# Reviewing an antibody Fv against a stress responsive A/B barrel domain

The surface this antibody covers is an exposed helix, the loop after it and the neighbouring strand of a bacterial stress responsive A/B barrel domain. Structures and outcomes alike are computed rather than measured, so any predicted effect on binding may be mistaken.

Target sequence: MKHYIIAKFKDRDDTEKLLPEIKALFQKTLNIKGIESVIIHKSNSTRDNRYSIMIEMNLSPEGLENFDASEVHKEWKATYGDRLESKAIFDCD

Starting design: VH: EVQLQQSGPELVKPGASVKISCKASGYTFTDYNMNWVKQSHGKNLEWIGLIKPDSGATRYNQKFKGKATLTVDKSSRTAYMELLSLTSEDSAVYYCARFSPKNIEDGVWGAGTTVTVSS VL: DIQMTQTTSSLSASLGDRVTISCRASQDIEYDLHWYQQKPDGTVNLLIFYAILLQSGVPSRFSGSGSGTDYSLTISNLEQEDIATYFCQQDYNQIWTFGGGTKLEIK

In silico complex, binder last:
Amino acid sequence: MKHYIIAKFKDRDDTEKLLPEIKALFQKTLNIKGIESVIIHKSNSTRDNRYSIMIEMNLSPEGLENFDASEVHKEWKATYGDRLESKAIFDCD
Amino acid sequence: EVQLQQSGPELVKPGASVKISCKASGYTFTDYNMNWVKQSHGKNLEWIGLIKPDSGATRYNQKFKGKATLTVDKSSRTAYMELLSLTSEDSAVYYCARFSPKNIEDGVWGAGTTVTVSS
Amino acid sequence: DIQMTQTTSSLSASLGDRVTISCRASQDIEYDLHWYQQKPDGTVNLLIFYAILLQSGVPSRFSGSGSGTDYSLTISNLEQEDIATYFCQQDYNQIWTFGGGTKLEIK
């Protein structure tokens, strides 16, 4: 299944500034049982109503449970949560 | 301490196959992907592929599909690479590498296994 | 495949010098660029990941920069232990490709 984390930064400049760190953080999820791939898509739009990044994870139901309990998920929320204007979660097959 | 111990040098004839090993210690083997890299002429590095030890799932560089086969034995914490239908172009040093950027313990590489194909 | 080019195959420098090693990708790789050091004995160490992040335990005289298609590794205040070959590597499309390497020698 696919798990998407779609995030919009309060400061548009944070997209470029934080991308290396966020990539490094989420690559650690490849060490988590049940996670097959992680891809971070950078938005190509400057429109005000567009999100900044989309984190695409290909994972099993076990992988999602393990991610939710992981230090990566905790750090994502603690370090970057206050930088976000909005966040959406989308799950599909 | 994380360690990847690779099998010793191999001298093989053209057309034969060889299977080299990479024994892991110092970490939970099934938690990390194992990558394999070929180094030709002491310089050129090429990624062969990876294996997920928990599932046995693999991903290959298209160049090495049909040339390399990756497997694991979870009970002995050992990853294997078999090279088929060897030619002189397969003579190289082959590395296993546990790759996932984390602090100090990520990016650990084995010492390499030299494979020499001679006629 | 994404091709990685290190146009300088070898360079010589003096102790204390500052050197810069360049790496170019055939397309935008969005910081998915990593730098490795291979010592003469064959030992490979990660130095920089995601273009700019310093691996733990690596001296701060190593730094990375760049974006898009053009990336650089800078070594300030060269020391004898920096004799090695330096490789860039990309994983933007989850397929690794390496640059051809740059061999650093100290006069």

Binder residues carry H: for the heavy chain or L: for the light chain, and target residues have no prefix. Numbering is sequential along each chain, not by an antibody scheme.

At the start, the light chain makes most of the contacts. L:Y50 lies across P20, K23, A24 and Q27, with L:I52 on P20, L:L53 on E21 and L:F49 on A24. L:Y31 hydrogen-bonds to E16 and rests on L19 and P20, while L:E30 and L:D32 engage K23. H:Y32 meets N31. Each trial is compared with the baseline, the best design up to that point.

## 1. H:P101S, H:K102Y and L:E30Y

With H:P101S, H:K102Y and L:E30Y, the design is predicted to bind far more weakly. In the baseline, H:P101 only grazes Q27, H:K102 has no stable contact, and L:E30 makes a backbone hydrogen bond to K23. The variant cannot be placed reliably on the target, so its contacts are unknown. Losing proline may loosen CDR-H3, or tyrosine may suit the lysine-rich surroundings of L:E30 poorly. The starting design remains the baseline.

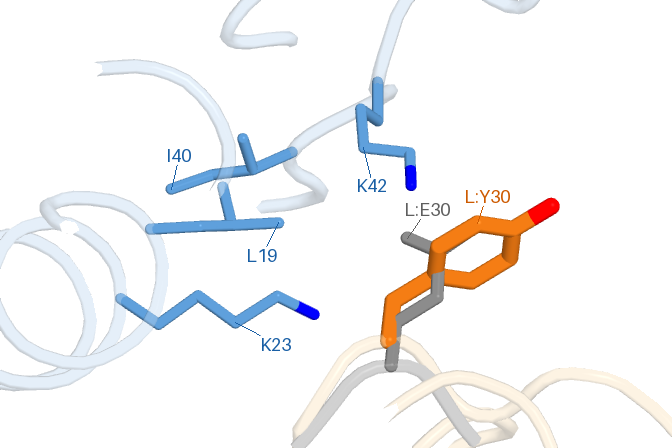
L:E30Y is shown near L19, K23, I40 and K42, with the old side chain gray, the new one orange and target residues blue. Here and below, any dashes link polar atoms that lie close in one sampled model; the text follows the consensus of the predictions, so the two can differ.

## 2. H:I104A and L:Y31F

The pair H:I104A and L:Y31F improves the modelled interface. Removing the hydroxyl of L:Y31 gives up the hydrogen bond to E16, but the phenylalanine ring packs against E16 and stays on L19 and P20. This suggests that covering the nonpolar patch matters more than the polar bond. H:I104 has no stable target contact, nor does its replacement, though an indirect effect on CDR-H3 is possible. Both edits enter the baseline.

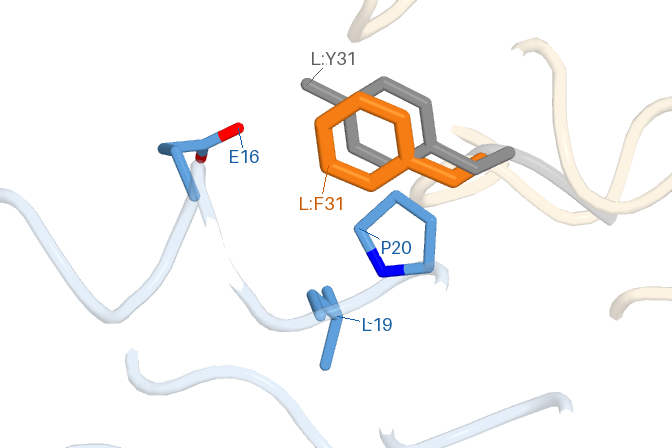
L:Y31F is shown beside E16, L19 and P20.

## 3. H:Y32I, L:F31K and L:F49V

Combining H:Y32I, L:F31K and L:F49V is expected to reduce affinity. L:K31 forms a salt bridge with E16 but leaves L19 and P20, and the shorter L:V49, a framework residue, no longer reaches A24. H:I32 still meets N31, and H:N33 gains hydrogen bonds to L30 and N31. The new polar contacts apparently fail to repay the lost packing, perhaps because water competes for them on an exposed surface. None of these edits is kept.

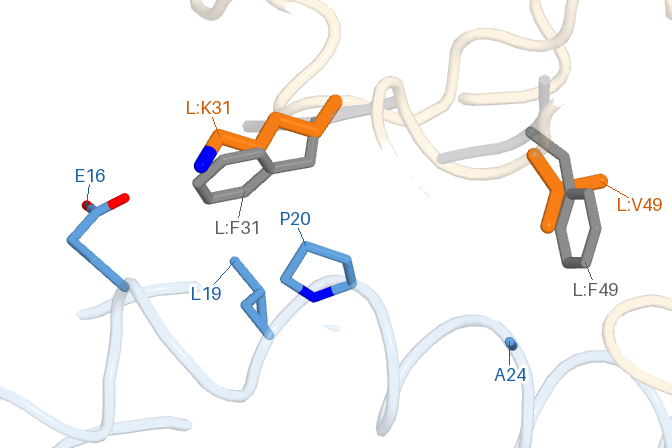
L:F31K and L:F49V are shown with E16, L19, P20 and A24.

## 4. L:I52W and L:L53V

L:I52W with L:L53V gives a much poorer predicted binder. Both original CDR-L2 side chains sit on P20, and L:L53 also touches E21. No dependable binding arrangement emerges for the variant. Tryptophan may crowd the helix while valine falls short of it, but the two effects cannot be separated. The baseline is unchanged.

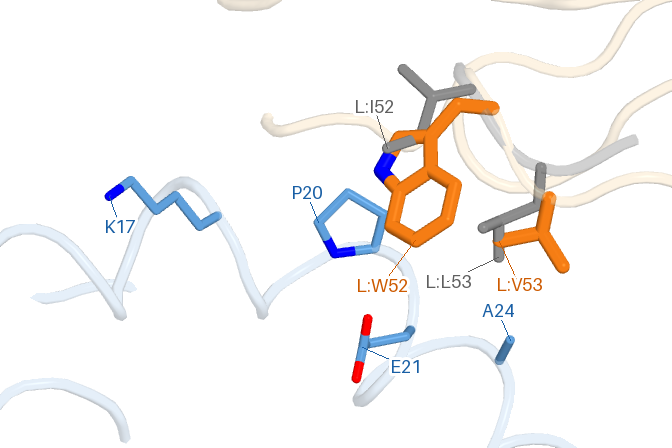
L:L53V and L:I52W are shown near K17, P20, E21 and A24.

## 5. L:D32I and L:I52L

After L:D32I and L:I52L, the modelled interface deteriorates sharply. In the baseline, L:D32 packs against K23 and forms a salt bridge with it, while L:I52 contacts P20. The variant's position is too uncertain to assign contacts. Isoleucine offers the lysine's charged tip no polar partner, and leucine changes the branching of the side chain on P20. Either could contribute, and both are dropped.

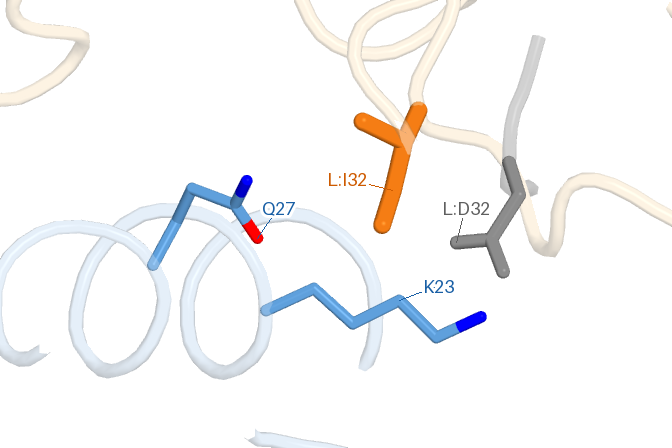
L:D32I is shown beside K23 and Q27.

## 6. H:K52L and H:K102R

H:K52L and H:K102R leave predicted binding about the same. H:K52 has a salt bridge with E36 and a hydrogen bond to its backbone, whereas leucine makes no lasting contact in this model. Meanwhile, H:R102 packs on K28 and N31, where lysine only brushed K28. The gain may offset the loss, or neither contact may matter much. The baseline stands.

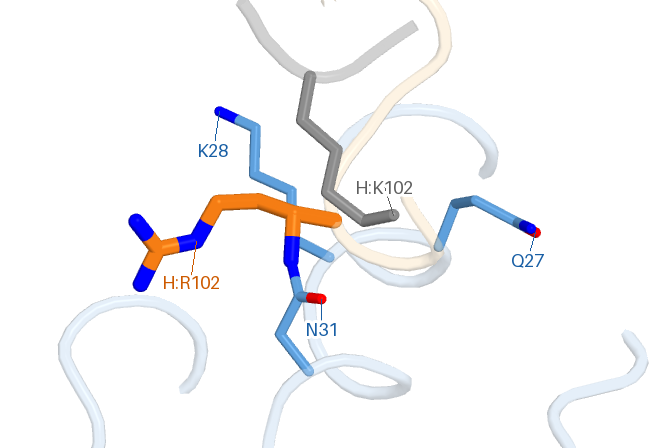
H:K102R is shown with Q27, K28 and N31, with the old binder laid onto the new pose.

## 7. H:P101L and L:E30N

The design with H:P101L and L:E30N is predicted to bind about as well as the baseline. Leucine takes over proline's contact with Q27. L:N30 keeps the backbone hydrogen bond to K23 and the packing on K42, losing only a hydrogen bond to the K42 backbone. In this combination, neither the proline nor the negative charge appears essential. The edits are not carried forward.

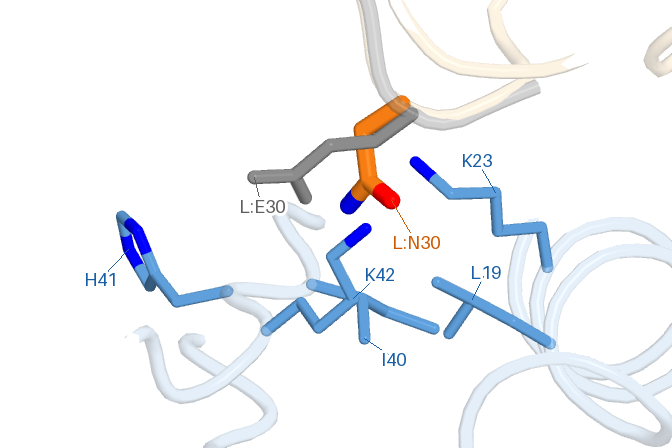
L:E30N is shown among L19, K23, I40, H41 and K42.

## 8. L:I29A, L:Y50V and L:L53P

Together, L:I29A, L:Y50V and L:L53P are expected to reduce affinity greatly. The baseline's L:Y50 covers P20, K23 and A24 and hydrogen-bonds to Q27, L:L53 rests on P20 and E21, and L:I29 just reaches K23. The variant has no convincing placement. Valine can supply neither tyrosine's broad face nor its hydroxyl, while proline and alanine may disturb their loops. All are discarded.

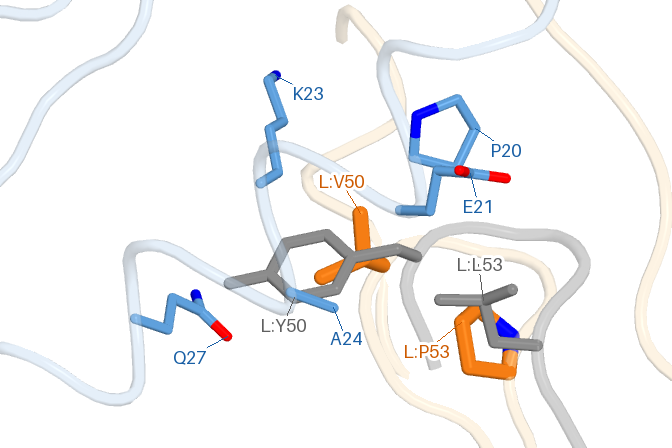
L:Y50V and L:L53P are shown with P20, E21, K23, A24 and Q27.

## 9. H:Y32Q and L:Y50E

With H:Y32Q and L:Y50E, the design is predicted to bind far worse. The edits remove the ring that meets N31 and the ring spanning P20 to Q27, and the resulting complex is too uncertain to interpret. Glutamate could in principle pair with K23, but it would also put a charge against the nonpolar P20 and A24. Both tyrosines stay in the baseline.

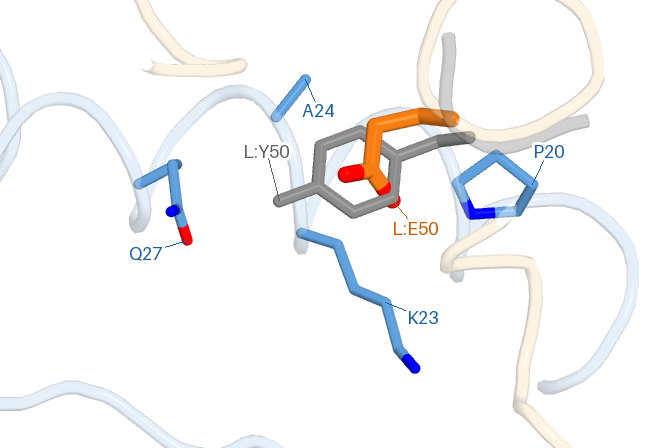
L:Y50E is shown with P20, K23, A24 and Q27, with the variant laid onto the earlier design's pose.

## 10. H:D31Q and L:D32N

H:D31Q paired with L:D32N is expected to enhance affinity. L:N32 still packs on K23, although the salt bridge is gone. H:Q31 skims N31, where aspartate skimmed both L30 and N31, and H:F99 gains packing on Q27. These contacts do not clearly explain the gain. The salt bridge is evidently dispensable in the model, so any harm from isoleucine in trial 5 more likely reflects shape or polarity than charge alone. Both edits are adopted.

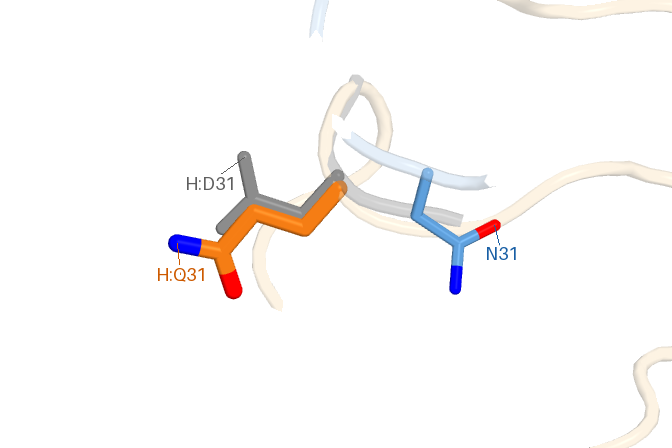
H:D31Q is shown beside N31, with the old binder laid onto the new pose.

## 11. L:E30D and L:L53M

The substitutions L:E30D and L:L53M yield a far poorer predicted binder. L:D30 keeps the backbone hydrogen bond to K23, adds salt bridges with K23 and K42, and packs on K42. H:P101 also gains contact with Q27. L:M53, however, touches only E21, where leucine also covered P20. That lost packing is a plausible cost, though the contacts hardly account for so large a decline. The baseline is retained.

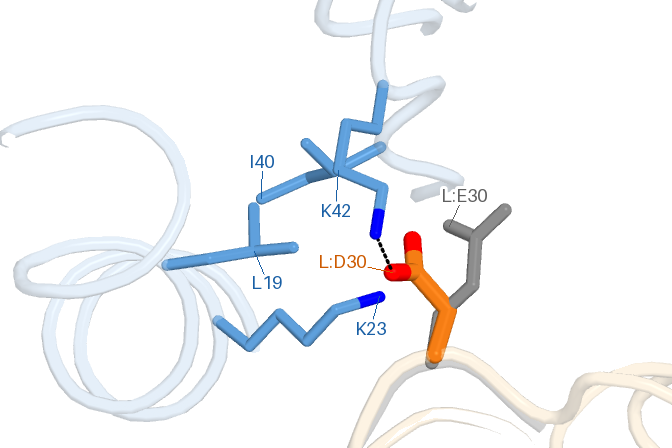
L:E30D is shown near L19, K23, I40 and K42.

## 12. H:Q31T and L:Y50L

H:Q31T and L:Y50L cause a large deterioration of the modelled interface. H:Q31 has only a marginal contact with N31, whereas L:Y50 packs on P20, K23, A24 and Q27 and hydrogen-bonds to Q27. The variant again lacks a reliable placement. Valine, glutamate and now leucine at this position all accompany large losses, which points to the tyrosine, although it is never changed alone. Neither edit is kept.

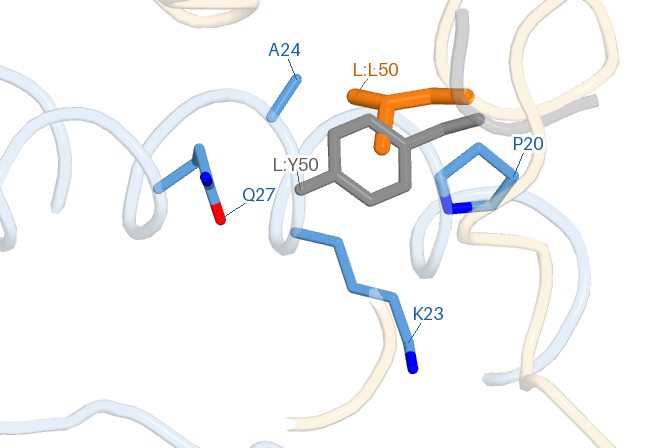
L:Y50L is shown with P20, K23, A24 and Q27, with the variant laid onto the earlier design's pose.

## 13. H:F29S, H:K52L and L:L53F

The design carrying H:F29S, H:K52L and L:L53F is predicted to bind more tightly. L:F53 retains P20 and E21 and extends to A24, so a larger flat side chain seems to suit this stretch of helix. H:L52 packs on E36, which lysine only grazes in this baseline, and H:S29 comes into light contact with N31.

Elsewhere, H:Q31 gains I32 and K33 and H:R98 hydrogen-bonds to N31, while H:Y32 leaves N31 and L:F31 leaves E16. With so much shifting, no single edit can take the credit. All three join the baseline.

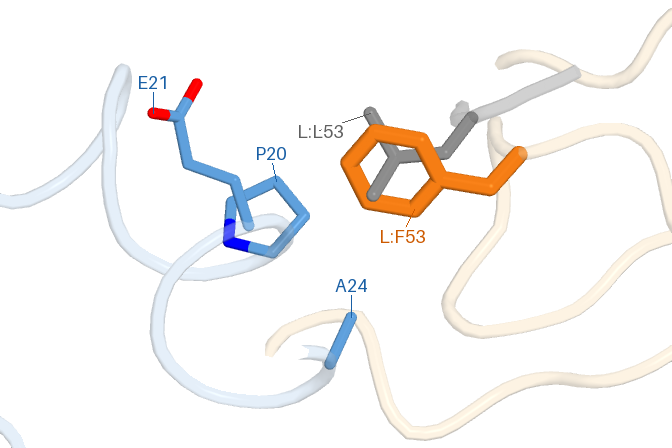
L:L53F is shown with P20, E21 and A24.

## 14. L:E30I and L:F31Y

Making L:E30I and L:F31Y gives a design predicted to bind much more weakly. L:I30 keeps the backbone hydrogen bond and packs on L19, K23 and K42, but loses the salt bridge that glutamate makes with K23 in this baseline. L:Y31 restores the hydrogen bond to E16 and stays on L19 and P20.

L:Q94 gains contacts with S37 and V38, while H:Q31 loses I32, H:F99 loses its backbone hydrogen bond to Q27 and L:F49 leaves A24. This suggests that the whole Fv shifts. Since uncharged asparagine is tolerated in trial 7, isoleucine's shape or lack of polarity may matter more than the missing charge. Both edits are rejected.

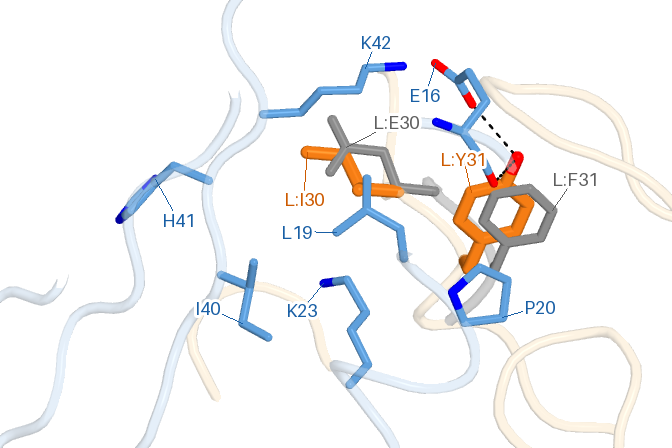
L:E30I and L:F31Y are shown with E16, L19, P20, K23, I40, H41 and K42.

## 15. H:Q31Y and H:S100N

With H:Q31Y and H:S100N, the modelled interface improves. H:Y31 packs only on K33, where glutamine also touched N31 and I32, and H:N100 preserves serine's hydrogen bond to N31. Next door, H:Y32 now hydrogen-bonds to Q27 and packs on L30 and N31, while H:R98 loses its bond to N31. The benefit may come from this reseating of H:Y32 at the end of the helix. Both edits are kept.

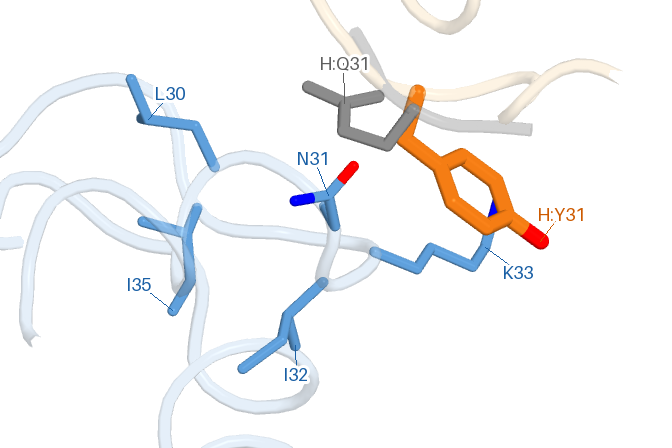
H:Q31Y is shown near L30, N31, I32, K33 and I35.

## The best design

The design from trial 15 is the best overall, and is predicted to bind far better than the start, with a confidently modelled interface. It carries H:F29S, H:D31Y, H:K52L, H:S100N, H:I104A, L:Y31F, L:D32N and L:L53F.

Final design: VH: EVQLQQSGPELVKPGASVKISCKASGYTSTYYNMNWVKQSHGKNLEWIGLILPDSGATRYNQKFKGKATLTVDKSSRTAYMELLSLTSEDSAVYYCARFNPKNAEDGVWGAGTTVTVSS VL: DIQMTQTTSSLSASLGDRVTISCRASQDIEFNLHWYQQKPDGTVNLLIFYAIFLQSGVPSRFSGSGSGTDYSLTISNLEQEDIATYFCQQDYNQIWTFGGGTKLEIK

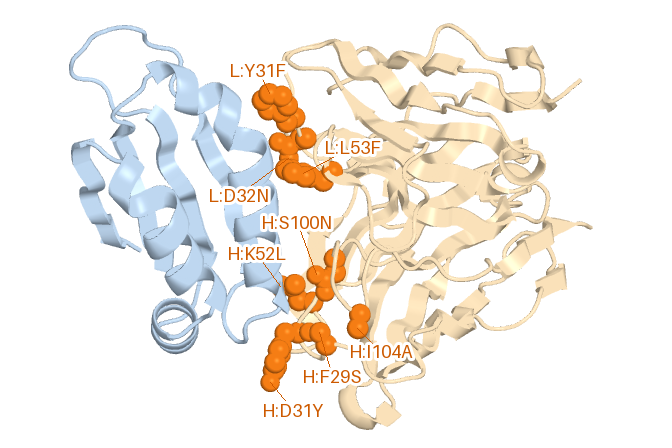
The whole final complex is shown with the target pale blue, the binder pale orange and side chains that differ from the start as orange spheres.

## What this target wants from a binder

Every trial combines edits, so preferences at single positions are inferences. The predictions favor aromatic coverage of the helix: L:F31 over L19 and P20, L:F53 over P20, E21 and A24, and above all L:Y50 across K23, A24 and Q27, with its hydrogen bond to Q27. L:I52 on P20 is best left alone.

Around K23, they favor polar side chains, with glutamate or asparagine at L:30 and asparagine at L:32. At the end of the helix, they favor H:Y32 and H:F99 on Q27, a small hydrogen-bonding residue at H:100 for N31, and H:Y31 on K33. Salt bridges from H:D54 to K33 and L:D28 to K42 flank the final site, but are untested.

The predictions argue against replacing L:Y50, putting valine, proline or methionine at L:53, and placing bulky hydrophobic residues at L:30 or L:32. They also discourage giving up packing on L19, P20 or A24 in exchange for an exposed salt bridge or hydrogen bond.